User: The target is the NIF system FeS cluster assembly NifU N-terminal domain-containing protein.

Target sequence: MFSPRVIDNYLKPRNLKEISDPHGVSVITGPCGDTMYIGLKIDKDRIVEIGFLTDGCGPTVACGSVLSQLALGKTITEAAALNQETLLIALGGLPESHLHCAKLAVDTLHQALKNCENQGGESNAKG

Starting nanobody, numbered sequentially along the chain: QVQLVETGGGLVQAGGSLRLSCAASGNTSGINLMGWYRQAPGKQRELVAAIFNEGDTYYADSVQGRFTISRDNAKNAVYLQMNSLTPEDTAVYFCNANVRDRGPLFRRYDYWGQGTQVTVSS

Predicted complex (target, then binder):
Amino acid sequence: MFSPRVIDNYLKPRNLKEISDPHGVSVITGPCGDTMYIGLKIDKDRIVEIGFLTDGCGPTVACGSVLSQLALGKTITEAAALNQETLLIALGGLPESHLHCAKLAVDTLHQALKNCENQGGESNAKG
Amino acid sequence: QVQLVETGGGLVQAGGSLRLSCAASGNTSGINLMGWYRQAPGKQRELVAAIFNEGDTYYADSVQGRFTISRDNAKNAVYLQMNSLTPEDTAVYFCNANVRDRGPLFRRYDYWGQGTQVTVSS
């Protein structure tokens, strides 16, 4: 049985959107076949805009919604410290069969953060 | 589009049981979540129970242990078994389907039934 936080964030997902002209973006497909997009805008080392999209199941939507709320307003370093445990606590837990949804969300965020840091040193655009 | 038709409402004495049914028709392939909401006079509509395609469920605290949601995928139907009913359960019950499209934004749409009245007399 899902927590009230999971159902709320599935039914009323926050930050479910694409980001225009993002400073970092990531799209990851997990082993279950769920795909998540995260886009970020950074100003003065802080996340000032975040958006996510996913074709995943209900828990995957809830994970993106909660994780994006936790990340908004944080520095890149603070957001990189967010992990599966932090996300699961904020969700009120997930059944064991859905723990991979939290991993997908965290991995997608971490990669988007790395892509923000790489834009100035090495081209990460793919043509 | 999705059409939802509720049946099974009615008048029942306190302590009694009712079973609500909701049949979905139309383009049902995108339904990801089905559930029951209720609205009592003068109150806001509230989520009572929900079931995901994969079988995971949610229940409001006020109905947990008394209500059971289930789904028949072959019939595209969802059911709400309501036991140990009290006058506080009196409301119009609405079936809901949450549908996710396959577009680039993975948009979600809610479809609603017309509602079925449940009245629990003391």

Advisor: All structures and binding effects here are computational predictions, with no experimental measurements behind them.

User: Does threonine in place of the binder's Leu33, in CDR1, hurt binding?

Advisor: Yes, predicted binding falls sharply, so the starting design remains the current lead. Leu33 rests against Tyr10 and Leu11 on a target helix. The mutant cannot be placed reliably on the target, perhaps because the shorter, more polar threonine covers that hydrophobic patch poorly.

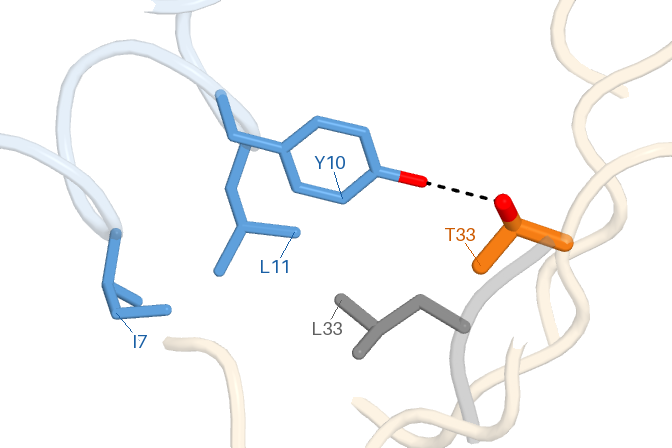
Threonine in place of Leu33 near target Ile7, Tyr10 and Leu11, with the old side chain gray, the new one orange and target residues blue. Each close-up shows one of several predicted models, with close polar atoms joined by dashes; the text counts only contacts that most of the models share.

User: Does valine in place of Leu33, with arginine in place of Tyr58 in CDR2, do anything to binding?

Advisor: Yes, the pair is predicted to weaken it greatly and is dropped. No dependable binding arrangement emerges. Valine shortens the side chain facing the target's Tyr10 and Leu11, while arginine brings a charge where Tyr58 lies against the target's nonpolar Pro4 and Ile7. Either could be responsible.

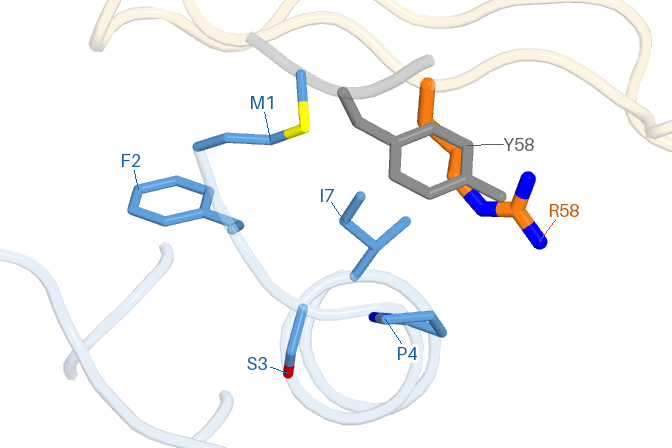
Arginine in place of Tyr58, beside target Pro4 and Ile7.

User: Do glutamate in place of Asn32, in CDR1, and phenylalanine in place of Tyr58 weaken the interaction?

Advisor: No, the modelled interaction tightens, and this mutant becomes the current lead. Glu32 keeps asparagine's hydrogen bond to the target's Tyr10. Phe58 preserves the ring against the target's Pro4 and Ile7 and also meets Ser3, suggesting the hydroxyl is dispensable. The binder's Arg108 gains a hydrogen bond to the Tyr10 side chain and leaves the target's Pro13. Neither change can be credited alone.

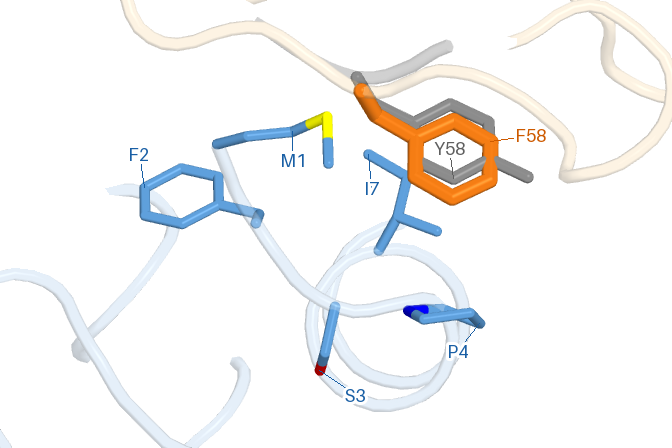
Phenylalanine in place of Tyr58, beside target Ser3, Pro4 and Ile7.

User: Take valine in place of Glu32, with tryptophan in place of Glu54 in CDR2. Does that mutant or the current lead bind more strongly?

Advisor: The current lead does, by prediction, and it stays. Glu54 only grazes the target's Cys57, whereas tryptophan spreads across target Phe2, Cys57, Gly58, Pro59 and His98 and hydrogen-bonds to the histidine. However, Val32 can only lean on the target's Tyr10, and the binder's Arg108 also loses its hydrogen bond to that side chain. Those losses may outweigh the added surface, though the two changes cannot be separated.

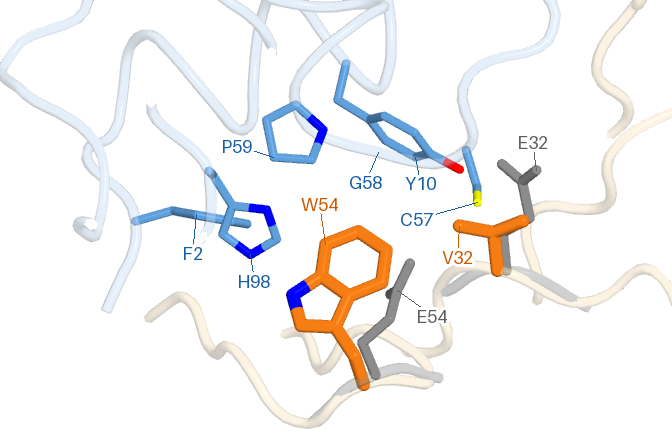
Tryptophan in place of Glu54 and valine in place of Glu32, with target Phe2, Tyr10, Cys57 and His98.

User: Does leucine in place of Phe106, in CDR3, hurt binding?

Advisor: No, predicted binding is essentially unchanged, and Phe106 is kept. Both side chains touch the target's strand residues Leu53 and Thr54, and leucine trades target Asp55 for Leu16. A nonaromatic hydrophobic group seems adequate here.

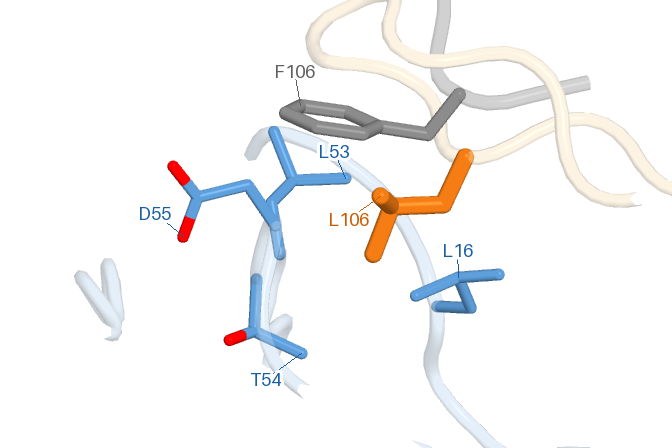
Leucine in place of Phe106, among target Leu16, Leu53, Thr54 and Asp55.

User: Does valine in place of Phe58 do anything to binding?

Advisor: Yes, it weakens predicted binding severely, so phenylalanine stays. The ring covers the target's Ser3, Pro4 and Ile7, while the valine mutant finds no credible fit. Since tyrosine also sits there and the arginine-bearing mutant loses its fit too, the site probably needs a broad aromatic face.

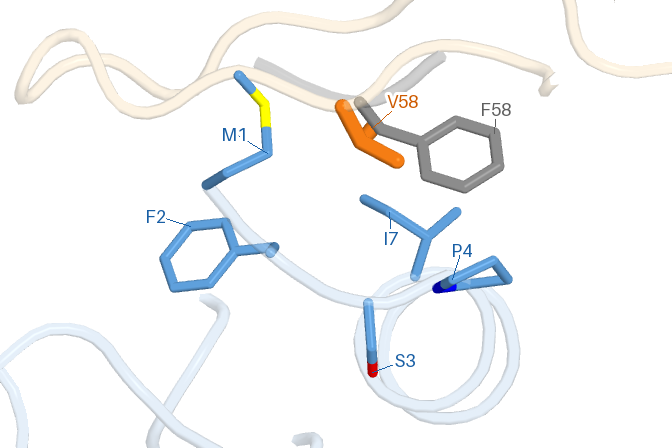
Valine in place of Phe58, near target Ser3, Pro4 and Ile7.

User: Does tyrosine in place of Leu33 weaken the interaction?

Advisor: Yes, by a wide margin in the predictions, and Leu33 is retained. Tyrosine still touches the target's Tyr10 and Leu11, but the binder's Arg108 loses its hydrogen bond to the Tyr10 side chain. That hardly explains so large a drop. With smaller residues also faring badly, leucine's particular size and shape seem to matter.

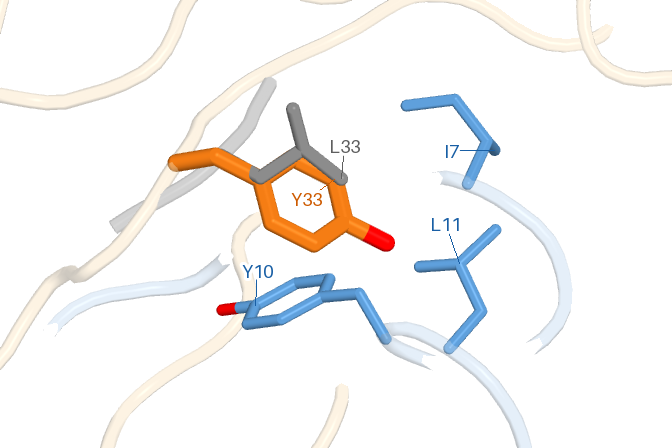
Tyrosine in place of Leu33, against target Tyr10 and Leu11.

User: Rank aspartate in place of Glu32 against the current lead. Which binds more strongly?

Advisor: The current lead is computed to be stronger, so glutamate stays. The shorter aspartate keeps the charge and the hydrogen bond to the target's Tyr10. It also presses against that ring, as does the binder's Asn98, and bonds to the backbone of target Gly58. These added contacts leave the decline unexplained.

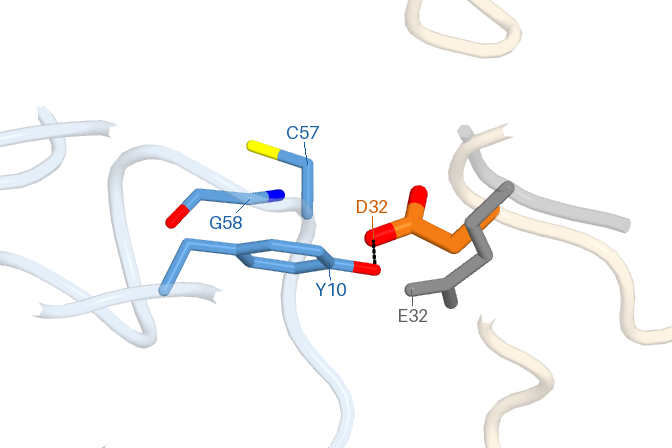
Aspartate in place of Glu32, with target Tyr10, Cys57 and Gly58.

User: Does leucine in place of Pro104, in CDR3, hurt binding?

Advisor: No, it is predicted to help, and the mutant becomes the current lead. Proline makes no lasting contact, while leucine lies across the target's strand residues Thr35, Leu53 and Thr54. Burying their nonpolar surfaces plausibly supplies the gain. The binder's Phe106 shifts from target Thr54 and Asp55 toward Leu16, and its Glu32 settles against the target's Tyr10.

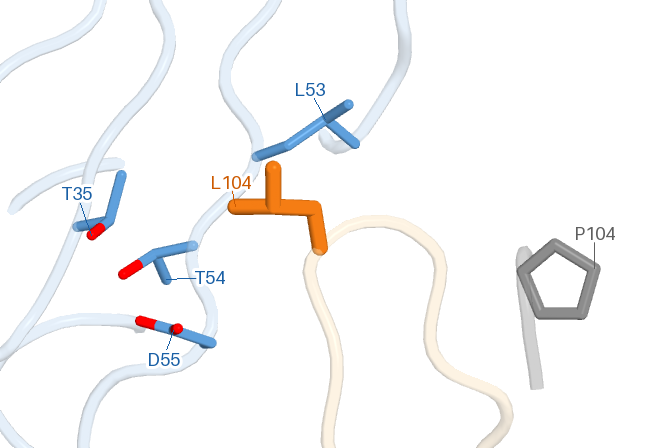
Leucine in place of Pro104 near target Thr35, Leu53 and Thr54, with the old binder laid onto the new pose.

User: Does tyrosine in place of Arg108, also in CDR3, do anything to binding?

Advisor: Yes, it weakens modelled binding and is set aside. Arginine lies along the target's Tyr10 and hydrogen-bonds to its backbone and side chain. Tyrosine keeps the packing without those bonds, which probably explains the loss. Elsewhere, the binder's Leu104 slips off target Thr54, and its Glu32 bonds to the backbone of target Gly58.

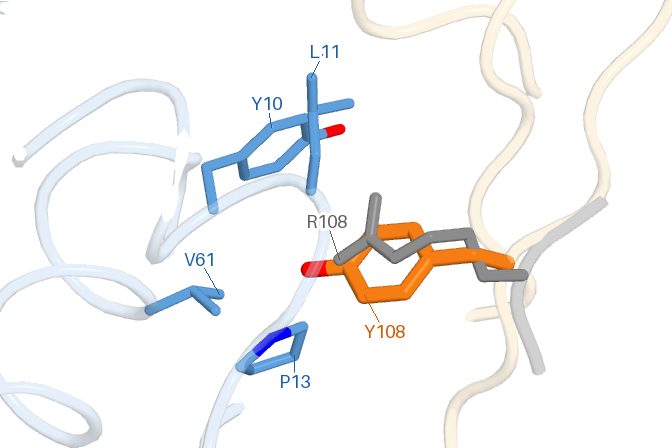
Tyrosine in place of Arg108, near target Tyr10, Leu11 and Pro13.

User: Does arginine in place of the binder's Leu105 weaken the interaction?

Advisor: No, the predicted interaction tightens, making this mutant the current lead. In this CDR3 position, leucine touches the target's Leu53. Arginine instead forms a salt bridge with Glu18 in a target loop. Its long, positively charged side chain suits that acidic partner, and the pairing seems worth more than the hydrophobic contact it replaces.

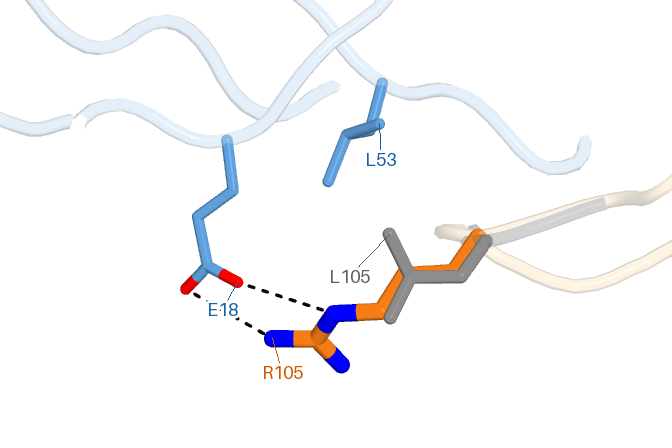
Arginine in place of Leu105, with target Glu18 and Leu53.

User: Which binds more strongly, the current lead or a mutant with phenylalanine in place of Arg108?

Advisor: The current lead is predicted to be far stronger and is kept. Phenylalanine contacts the target's Tyr10 and Leu11, but its ring cannot supply arginine's hydrogen bond to the Tyr10 backbone, a likely cause. The binder's Asn98 moves against that tyrosine while its Glu32 stops packing there.

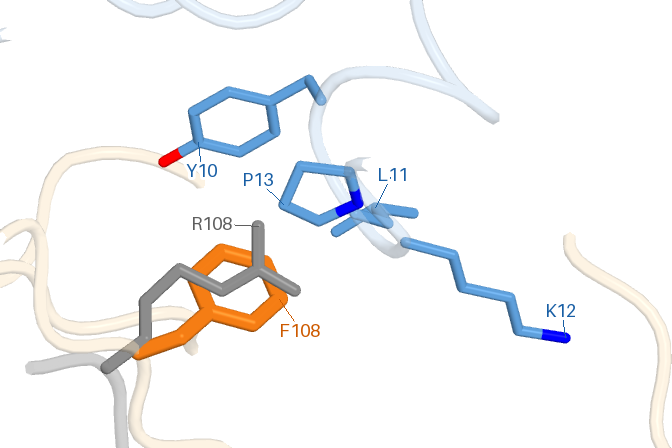
Phenylalanine in place of Arg108, beside target Tyr10 and Leu11.

User: Does serine in place of Gly103, in CDR3, hurt binding?

Advisor: No, computed binding is about the same, and glycine stays. Either residue merely brushes the target's Thr54 and Asp55, so the small hydroxyl appears to find nothing useful to do.

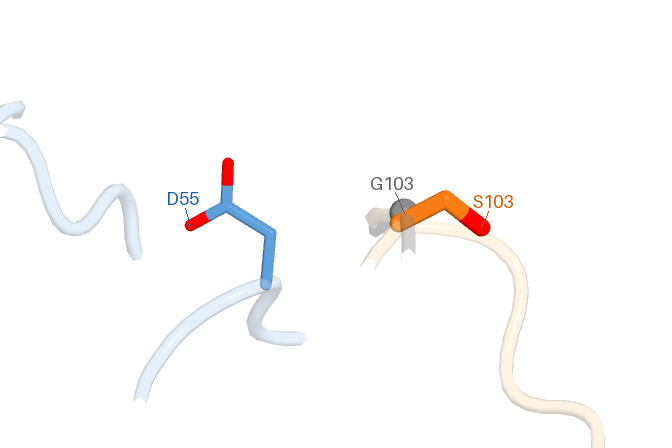
Serine in place of Gly103, near target Asp55.

User: Does combining serine in place of Gly103 with phenylalanine in place of Arg108 do anything to binding?

Advisor: Yes, it weakens predicted binding, so neither is adopted. Ser103 remains at the fringe. Phe108 touches the target's Tyr10 without the backbone hydrogen bond, and the binder's Glu32 again loses its packing there. The single mutants point to phenylalanine as the cause, though the contacts don't show why the drop is milder this time.

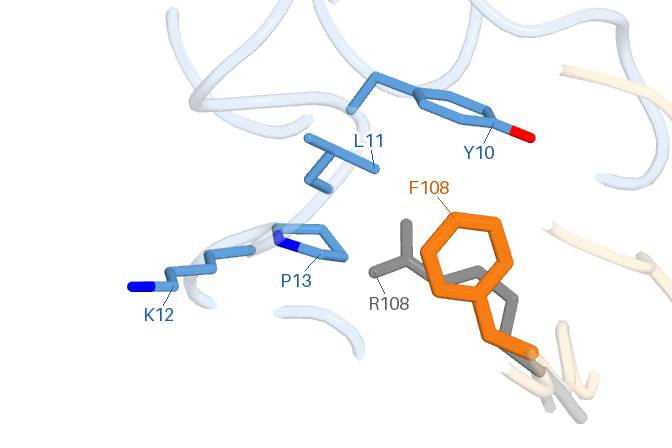
Phenylalanine in place of Arg108 in the double mutant, near target Tyr10 and Leu11.

User: Does serine in place of Gly30, in CDR1, weaken the interaction?

Advisor: No, the modelled interaction is essentially unaffected, and the current lead stands. Neither residue keeps in touch with the target, which fits the lack of effect.

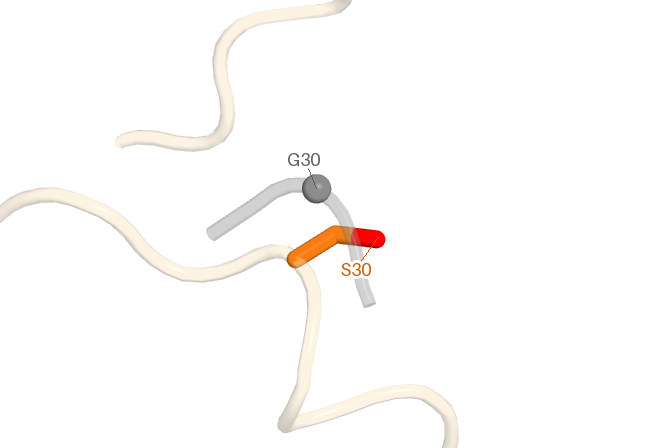
Serine in place of Gly30, with no target residue close enough to draw.

User: How does tyrosine in place of Phe52, in CDR2, with tryptophan in place of Gly103, rank against the current lead?

Advisor: The current lead is expected to bind more strongly and stays. Phe52 nestles among the target's Phe2, Ile7 and Tyr10. Tyrosine gives up Ile7 and reaches target Pro59 and His98, while Trp103 finds no stable partner. The binder's Leu33, Asn98 and Arg100 gain contacts, but its Glu32 stops packing against target Tyr10, and its Tyr59 and Gln64 leave target Met1. The hydroxyl may unsettle a hydrophobic site, though the bulky tryptophan could also be responsible.

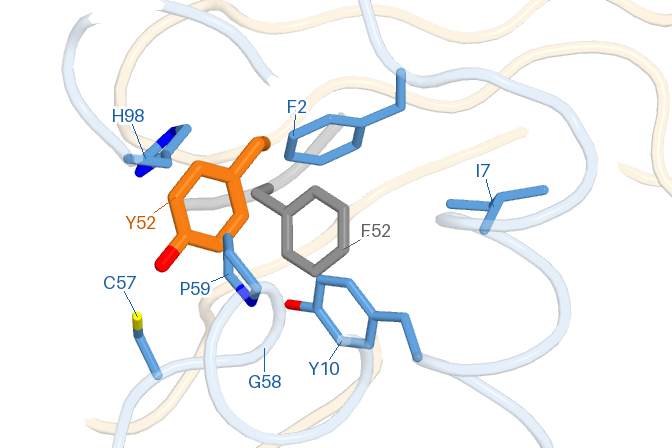
Tyrosine in place of Phe52, among target Phe2, Ile7, Tyr10, Pro59 and His98.

User: Do tyrosine in place of Arg105 and tryptophan in place of Arg108 hurt binding?

Advisor: Yes, predicted binding suffers badly, and both arginines are kept. Tyr105 loses the salt bridge to the target's Glu18 and gains nothing. Trp108 abandons target Tyr10 for Pro13, Leu16 and Val61, and the binder's Leu104 comes away from target Thr35 and Leu53. Several CDR3 anchors go together, so the blame cannot be divided.

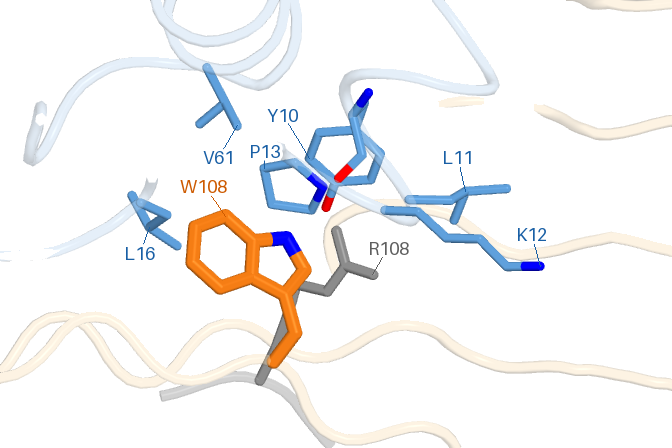
Tryptophan in place of Arg108, with target Tyr10, Pro13, Leu16 and Val61.

User: Does proline in place of Asp56, in CDR2, do anything to binding?

Advisor: Yes, it is predicted to weaken it greatly, so aspartate stays. Asp56 touches the target's Phe2 and hydrogen-bonds to its His98. Proline touches both but loses the bond. Its rigid ring may also strain the backbone next to the binder's Thr57, which pairs with the Phe2 backbone. New contacts from binder Glu32 to target Gly58 and binder Leu33 to target Ile7 apparently do not compensate.

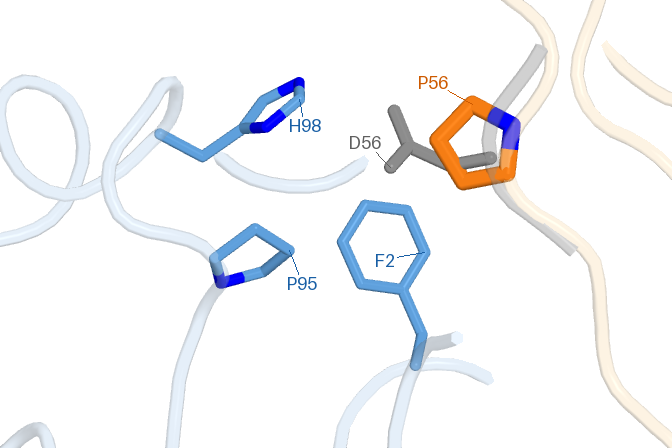
Proline in place of Asp56, with target Phe2, Pro95 and His98.

User: Which design is best overall?

Advisor: The one with glutamate in place of Asn32, phenylalanine in place of Tyr58, leucine in place of Pro104 and arginine in place of Leu105. It is predicted to bind far better than the start, with moderate confidence in the modelled interface.

Its sequence is: QVQLVETGGGLVQAGGSLRLSCAASGNTSGIELMGWYRQAPGKQRELVAAIFNEGDTFYADSVQGRFTISRDNAKNAVYLQMNSLTPEDTAVYFCNANVRDRGLRFRRYDYWGQGTQVTVSS

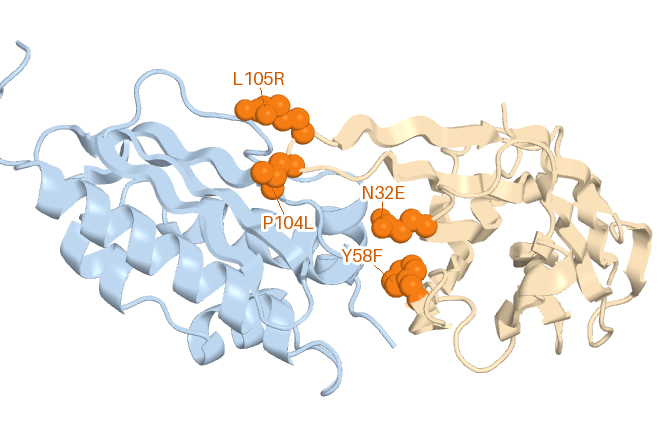
The whole final complex, with the target pale blue, the binder pale orange and side chains that differ from the start as orange spheres.

User: What does this target want from a binder?

Advisor: The predictions favor a close fit around the target's Tyr10, with leucine at binder position 33 and hydrogen bonds from binder Glu32, Asn98 and Arg108. Near the target's N-terminus, they favor aromatic rings at binder positions 52 and 58 covering target Phe2, Pro4 and Ile7, with the binder's Asp56 bonding to target His98.

In CDR3, they favor leucine at 104 against the target's strands, arginine at 105 for target Glu18, and a hydrophobic residue at 106, either phenylalanine or leucine. Binder positions 30 and 103 tolerate serine without benefit.

They disfavor resizing the binder's Leu33, shortening Glu32, removing the ring at 58, putting proline at 56 or replacing Arg108 with an aromatic residue. Extra contacts alone do not ensure better predicted binding, especially when an existing hydrogen bond is lost.